Designing a minibinder against a Streptomyces acyl carrier protein

The target was an acyl carrier protein from an unclassified Streptomyces. Its binding site comprised helices and loops bearing hydrophobic side chains and several arginines.

Target sequence: MTDLDRSTLLDQLLRYVREELATGVPSDLITADSQLLELGVLDSVRTARLLAHIRTTYGVRVPPVHMTGEHFRTPATITDLILRLGSQTASL

Starting binder, 68 residues: SERLKPGTRYLFFLPLPGGRIELVEMTAEEILSYPRMRELVERYRRGDPDALEEFYEEFVELLEEAEQ

The predicted pose of the binder on its target:
């Protein structure tokens, strides 16, 4: 069994983005493939909040070498990043 | 043990006039032109455990600045 299910994590992340980062944007416009960087949903403050949320909620610290446009482009790619990094540290 | 890759665009918190911080995508060469980031990246490459924590401390500073 995996420690964290992808579909569950994606749903949690989508809810967080809709409720905490993309306030004032209709929730139906934010999907798993929405281009968060190009839409401006992720700016400096909101990205810092997202990183803190990932650290406190999932115990995952994203190294600078993984802070790339490709990894943070959509909720789906962010979910995949969390899963990959979490699997590296889940045994601790 | 991980390194910045040529051609990859990284997220960088760029300080602007007036105390604002902007999120931008930058290549490894552009990031390494900033002495502070070059130092942190080199310490991280060497396996310095404090480099990652210092990176996260900068997030706290960014959040406090944005609240003003």

All structures and outcomes were computed, not measured by experiment. Each design substituted residues in the binder and was compared with the best design so far, initially the starting sequence.

The first design was p.Arg9Thr/p.Leu52Trp. Binder Arg9 had formed a backbone hydrogen bond with target Gly69, and Leu52 had rested against target Arg61. The model suggested lower affinity and gave no reliable binding arrangement. Tryptophan may have been too bulky, although neither substitution was tested alone.

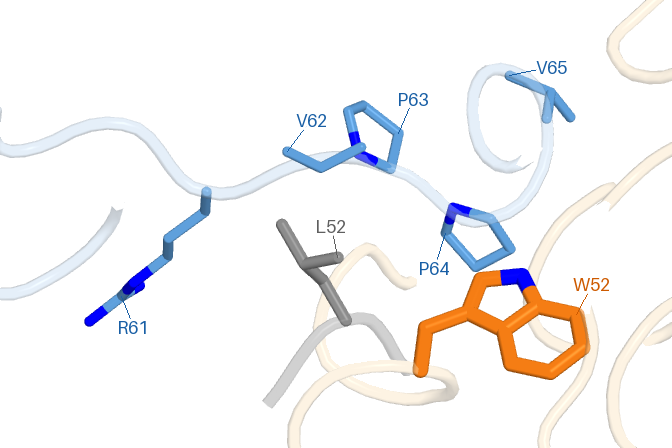
Binder p.Leu52Trp is overlaid on the earlier pose near target Arg61 to Val65, with the old side chain gray, the new one orange and target residues blue. Here and below, any dashes link polar atoms that lie close in one sampled model; the text goes by what most predictions agree on, which may be fewer bonds.

In p.Leu23Thr/p.Tyr56Trp, the original leucine had covered target Asp43, Ser44 and Thr47, while the tyrosine had touched target Arg61 and hydrogen-bonded to the target's Val62 backbone. Predicted binding weakened, and the binder's placement became uncertain. Either reduced hydrophobic cover or the missing tyrosine hydroxyl could have been responsible.

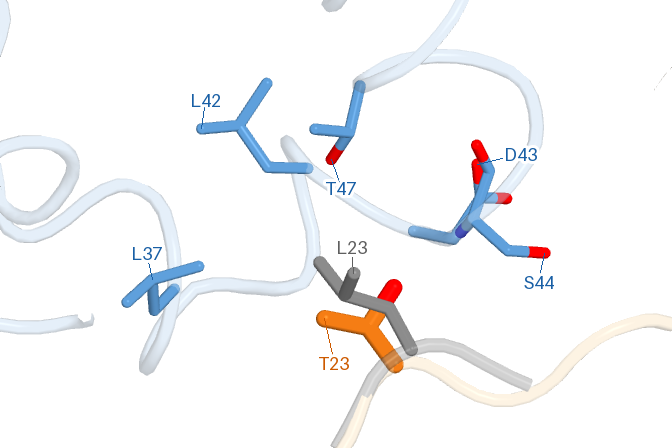
Binder p.Leu23Thr is shown near target Asp43, Ser44 and Thr47.

Next came p.Glu2Leu/p.Leu11Pro. Binder Glu2 had touched target Val65 and hydrogen-bonded to target His66. Leu11 had sat among target Leu37, Met67, Thr68, Gly69 and Phe72, bonding backbone to backbone with Met67. The predicted verdict was an impaired binder, with no dependable complex. Proline lacks an amide hydrogen and disrupts strands, making it a plausible but unproven cause.

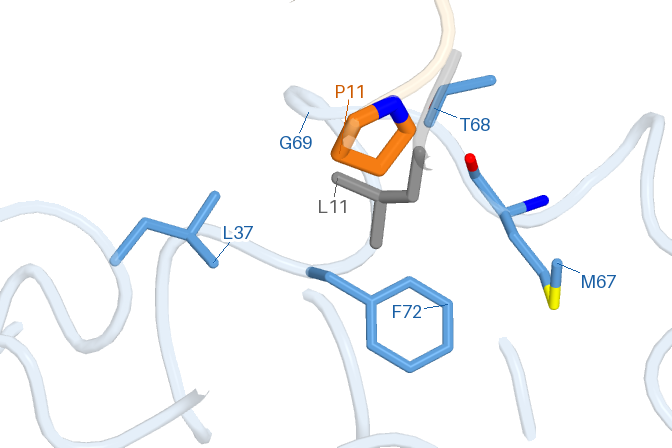
Binder p.Leu11Pro is shown among target Leu37, Met67 and Phe72.

The substitution p.Glu25Asp shortened a binder side chain that had touched target Gly69 and formed a salt bridge with target Arg73. Modelled affinity fell, and no clear pose emerged. Since the charge was preserved, aspartate probably lacked the necessary reach.

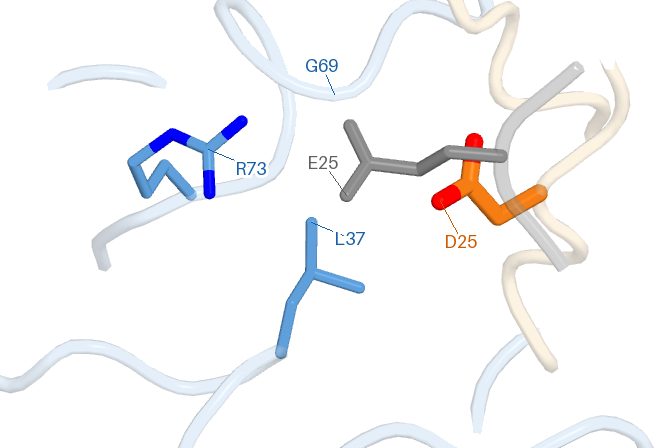
Binder p.Glu25Asp is overlaid on the earlier pose near target Leu37, Gly69 and Arg73.

The design p.Leu23Arg/p.Glu53Phe replaced the leucine over target Asp43, Ser44 and Thr47, and a glutamate paired with target Arg61. With these introduced, expected binding weakened and the docking was unreliable. Placing a charge in a close-fitting contact and removing a salt bridge could each have contributed.

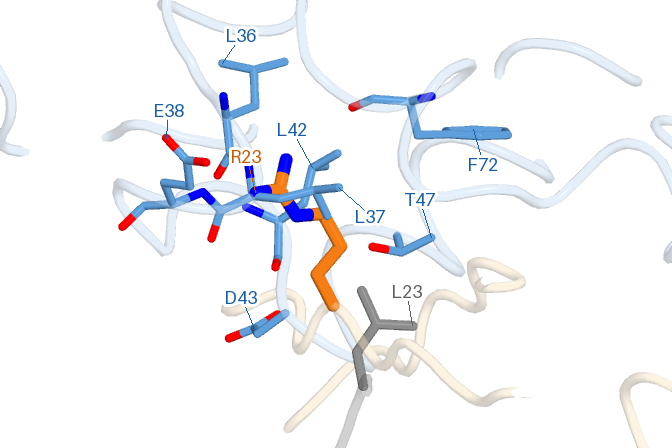
Binder p.Leu23Arg is overlaid on the earlier pose near target Leu37, Asp43 and Thr47.

The single substitution p.Leu23Gln altered the same contact with target Asp43, Ser44 and Thr47. The variant was predicted to be a poorer binder and could not be placed with certainty. Together with the threonine and arginine variants, this suggested that the position preferred a nonpolar side chain, despite its polar neighbors.

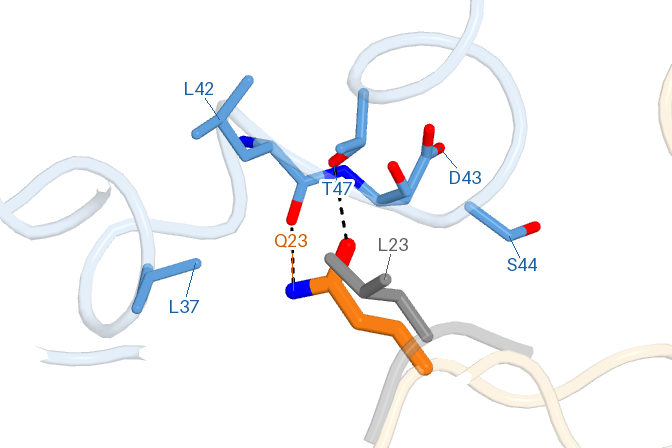
Binder p.Leu23Gln is shown near target Asp43, Ser44 and Thr47.

In p.Arg9Glu/p.Tyr10Lys, the arginine had supplied the backbone bond to target Gly69, and the tyrosine had lain against target Val65 and Thr68. The model indicated reduced affinity, without a trustworthy pose. Glutamate can make the same backbone bond, so losing the aromatic ring may have mattered more, though the effects were not separated.

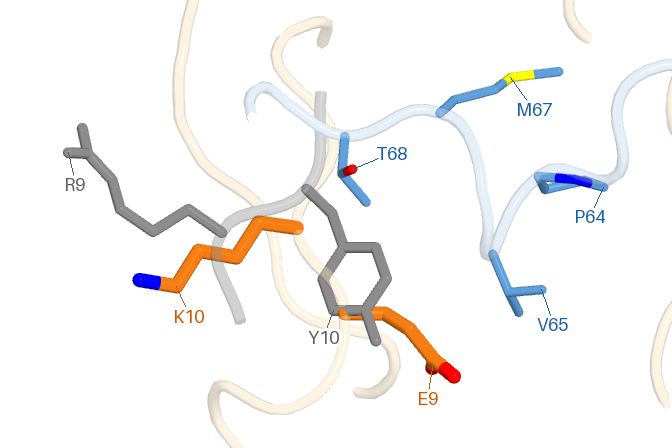
Binder p.Arg9Glu/p.Tyr10Lys is shown near target Pro64, Val65, Met67 and Thr68.

The substitution p.Glu67Ala affected a residue in the binder's third helix that had made no consistent target contact. Predicted binding improved greatly, and this became the best design so far. Ala67 touched target Val45, binder Phe13 gained target Ala48 and Leu51, and binder Leu52 gained target Pro63, while binder Phe59 and Ala66 lost their contacts. A small, uncharged side chain probably let the helix settle more favorably.

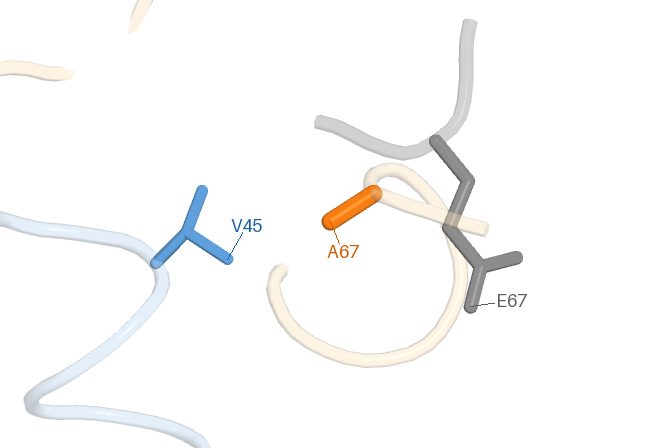
Binder p.Glu67Ala is shown beside target Val45.

On this new background came p.Tyr44Phe/p.Glu53Ala. Binder Tyr44 had contacted target Pro63 and Val65, and Glu53 had paired with target Arg61. The predicted verdict was a severely impaired binder. The pose shifted, neither new residue held a contact, and binder Phe13 lost target Ala48, Leu51 and Met67. The hydroxyl, the salt bridge or both may have kept the binder aligned.

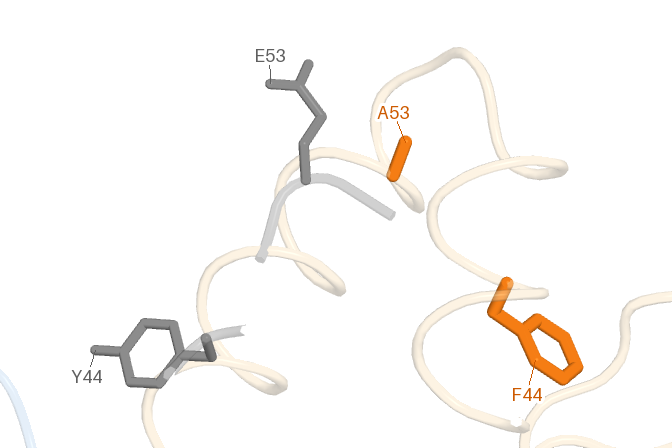
Binder p.Tyr44Phe/p.Glu53Ala is shown with the old binder overlaid on the new pose and no target residue close enough to draw.

The design p.Leu4Asp/p.Val60Glu changed a leucine touching target Val65 and a valine facing target Ala48, Leu51 and Ala52. The model suggested lower affinity. Neither acid kept a stable contact, and binder Phe13 and Tyr56 both lost target Leu51, despite small gains elsewhere. These hydrophobic surfaces probably offered the charges little compensation for shedding water.

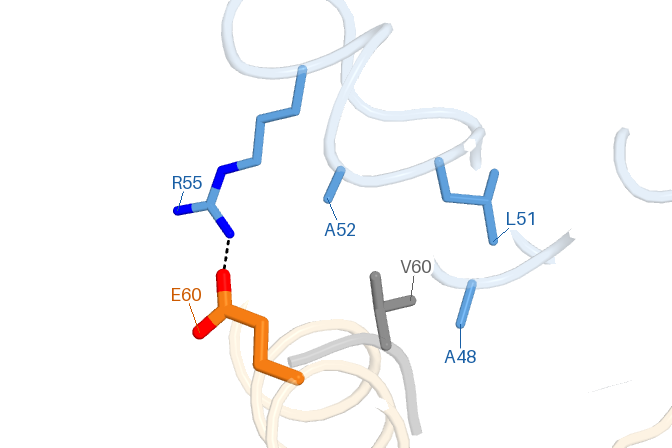
Binder p.Val60Glu is shown near target Ala48, Leu51, Ala52 and Arg55.

In p.Phe13Leu/p.Leu23Ser, the phenylalanine had spanned target Ser44, Thr47, Ala48, Leu51 and Met67, and the leucine had covered target Asp43, Ser44 and Thr47. Computed binding weakened sharply, leaving no convincing complex. Shrinking both side chains probably left their shared patch poorly filled.

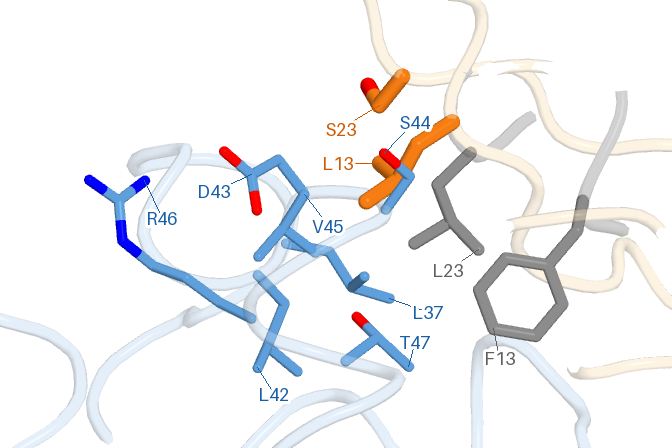
Binder p.Phe13Leu/p.Leu23Ser is overlaid on the earlier pose near target Asp43, Ser44 and Thr47.

The next design, p.Phe13Leu, changed only the ring lying between target Ser44, Thr47, Ala48, Leu51 and Met67. It too was predicted to be a much poorer binder, with its position unresolved. This substitution thus sufficed for a large loss, suggesting that the patch needed the ring's size and shape as well as hydrophobicity.

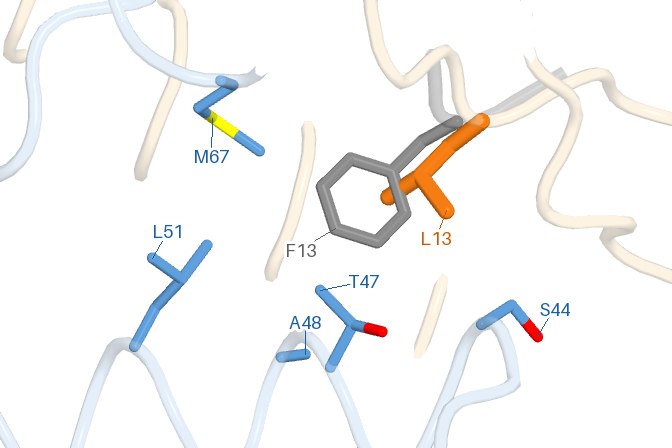
Binder p.Phe13Leu is shown among target Ser44, Thr47, Ala48, Leu51 and Met67.

In p.Leu16Lys/p.Glu64Ala, the leucine had made no persistent target contact, and the glutamate had only grazed target Ala48, Arg49 and Ala52. The model suggested higher affinity, so both substitutions joined p.Glu67Ala in the best design so far. Ala64 nestled against target Ala48 and Arg49, while Lys16 stayed unengaged and binder Glu61 lost a close contact with target Arg55. Alanine probably fitted the target helix better, but a contribution from lysine could not be excluded.

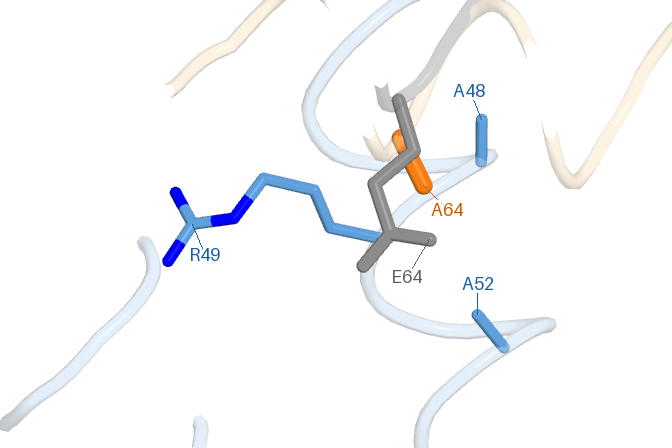
Binder p.Glu64Ala is shown beside target Ala48, Arg49 and Ala52.

The design p.Leu11Glu/p.Ile21Phe replaced the leucine among target Leu37, Met67, Gly69 and Phe72, and an isoleucine whose backbone bonded to target Ser44. Expected binding was far weaker, with no credible docking. Burying a charge in that hydrophobic pocket was a likely cause, although the larger phenylalanine might also have interfered.

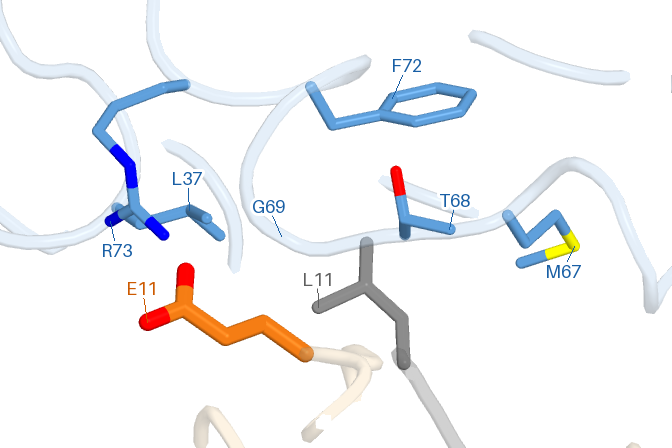
Binder p.Leu11Glu is overlaid on the earlier pose near target Leu37, Met67 and Phe72.

The substitution p.Glu2Lys reversed the charge of a binder residue that by then only brushed target Val65 and His66. The predicted verdict was a greatly impaired binder. Lys2 still skimmed Val65, and binder Phe13 lost target Leu51. These small changes did not explain so large an effect.

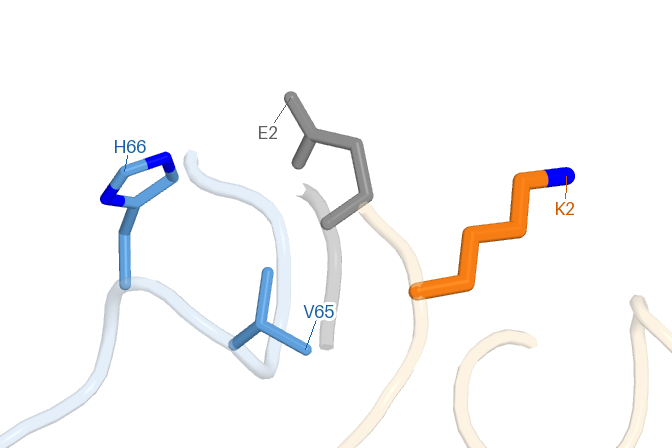
Binder p.Glu2Lys is shown near target Val65 and His66.

The substitution p.Tyr56Gln removed a ring that had lain against target Leu51, Arg55 and Arg61, along with its hydrogen bond to the target's Val62 backbone. Modelled affinity dropped steeply. Gln56 only just reached target Pro64, and binder Leu4 and Tyr44 lost their contacts, although binder Glu57 gained a salt bridge with target Arg61. Glutamine apparently could not reproduce the tyrosine's anchoring.

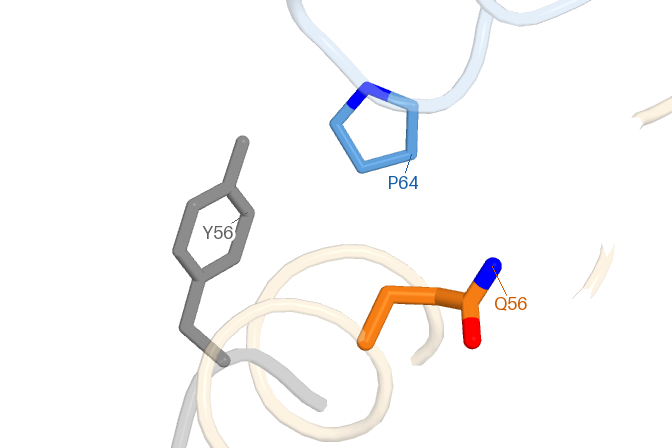
Binder p.Tyr56Gln is shown near target Pro64, with the old binder overlaid on the new pose.

With p.Tyr56Phe, the ring that had met target Leu51, Arg55 and Arg61 remained, but the hydroxyl directed toward target Val62 was removed. Predicted binding again weakened greatly. Phe56 lay against target Pro64 and Met67 instead, and binder Leu4, Phe13 and Tyr44 each lost a contact. The hydroxyl probably held the ring in place, a role that neither glutamine nor tryptophan appeared to fill.

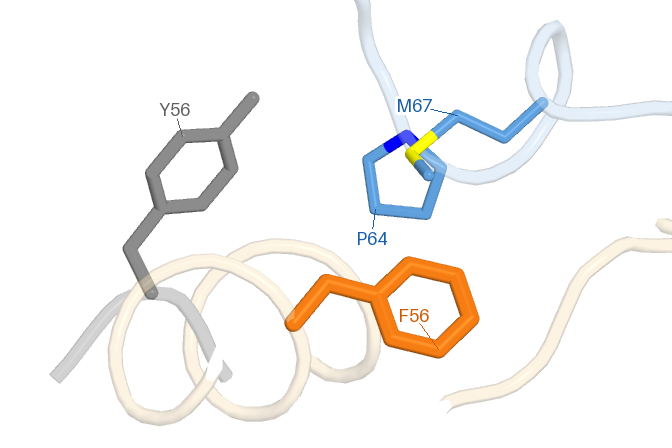
Binder p.Tyr56Phe is shown near target Pro64 and Met67, with the old binder overlaid on the new pose.

In p.Glu22Asp/p.Leu52Gln, the glutamate had lightly touched target Ser44, and the leucine had rested against target Arg61 and Pro63. The variant was predicted to be a far poorer binder. Asp22 kept its slight contact, Gln52 retained only Pro63, and binder Phe13 lost target Leu51 and Met67. The polar replacement of leucine seemed the likelier cause, but was not isolated.

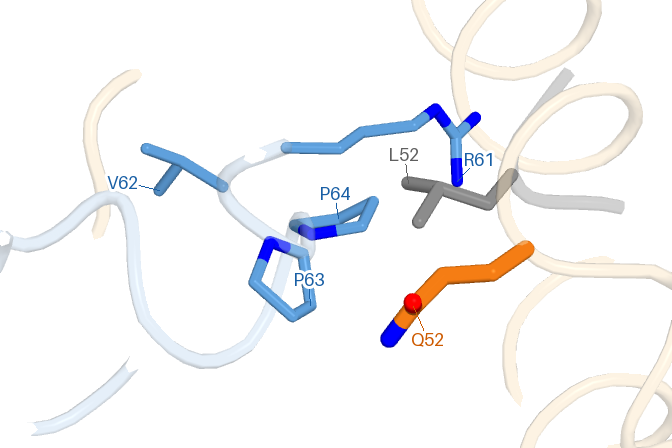
Binder p.Leu52Gln is shown beside target Arg61 to Pro64.

The best design overall was p.Leu16Lys/p.Glu64Ala/p.Glu67Ala, with a confidently modelled interface and much stronger predicted binding than the starting binder.

Final sequence: SERLKPGTRYLFFLPKPGGRIELVEMTAEEILSYPRMRELVERYRRGDPDALEEFYEEFVELLAEAAQ

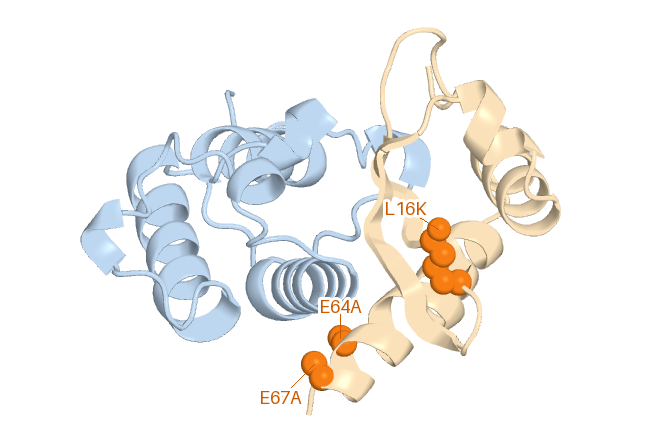
The final complex is shown with the target pale blue, the binder pale orange and the substituted side chains as orange spheres.

For this target, the predictions favored a hydrophobic center: binder Phe13 against target Ala48, Leu51 and Met67, binder Leu23 over target Thr47, and binder Tyr56 with its hydroxyl bonded to the target's Val62 backbone. Paired substitutions gave less direct support for nonpolar binder Leu11, Leu52 and Val60, and for tyrosines at binder positions 10 and 44 beside target Val65.

Around that center, the predictions favored acids long enough to reach the target's arginines, with binder Glu25 meeting Arg73 and, less certainly, binder Glu53 meeting Arg55 and Arg61. Alanine was preferred to glutamate at binder position 67, and probably 64, facing the target helix. They disfavored charged or polar residues on the hydrophobic patches, a smaller side chain at binder position 13 or 25, lysine at position 2, and removal of the Tyr56 hydroxyl.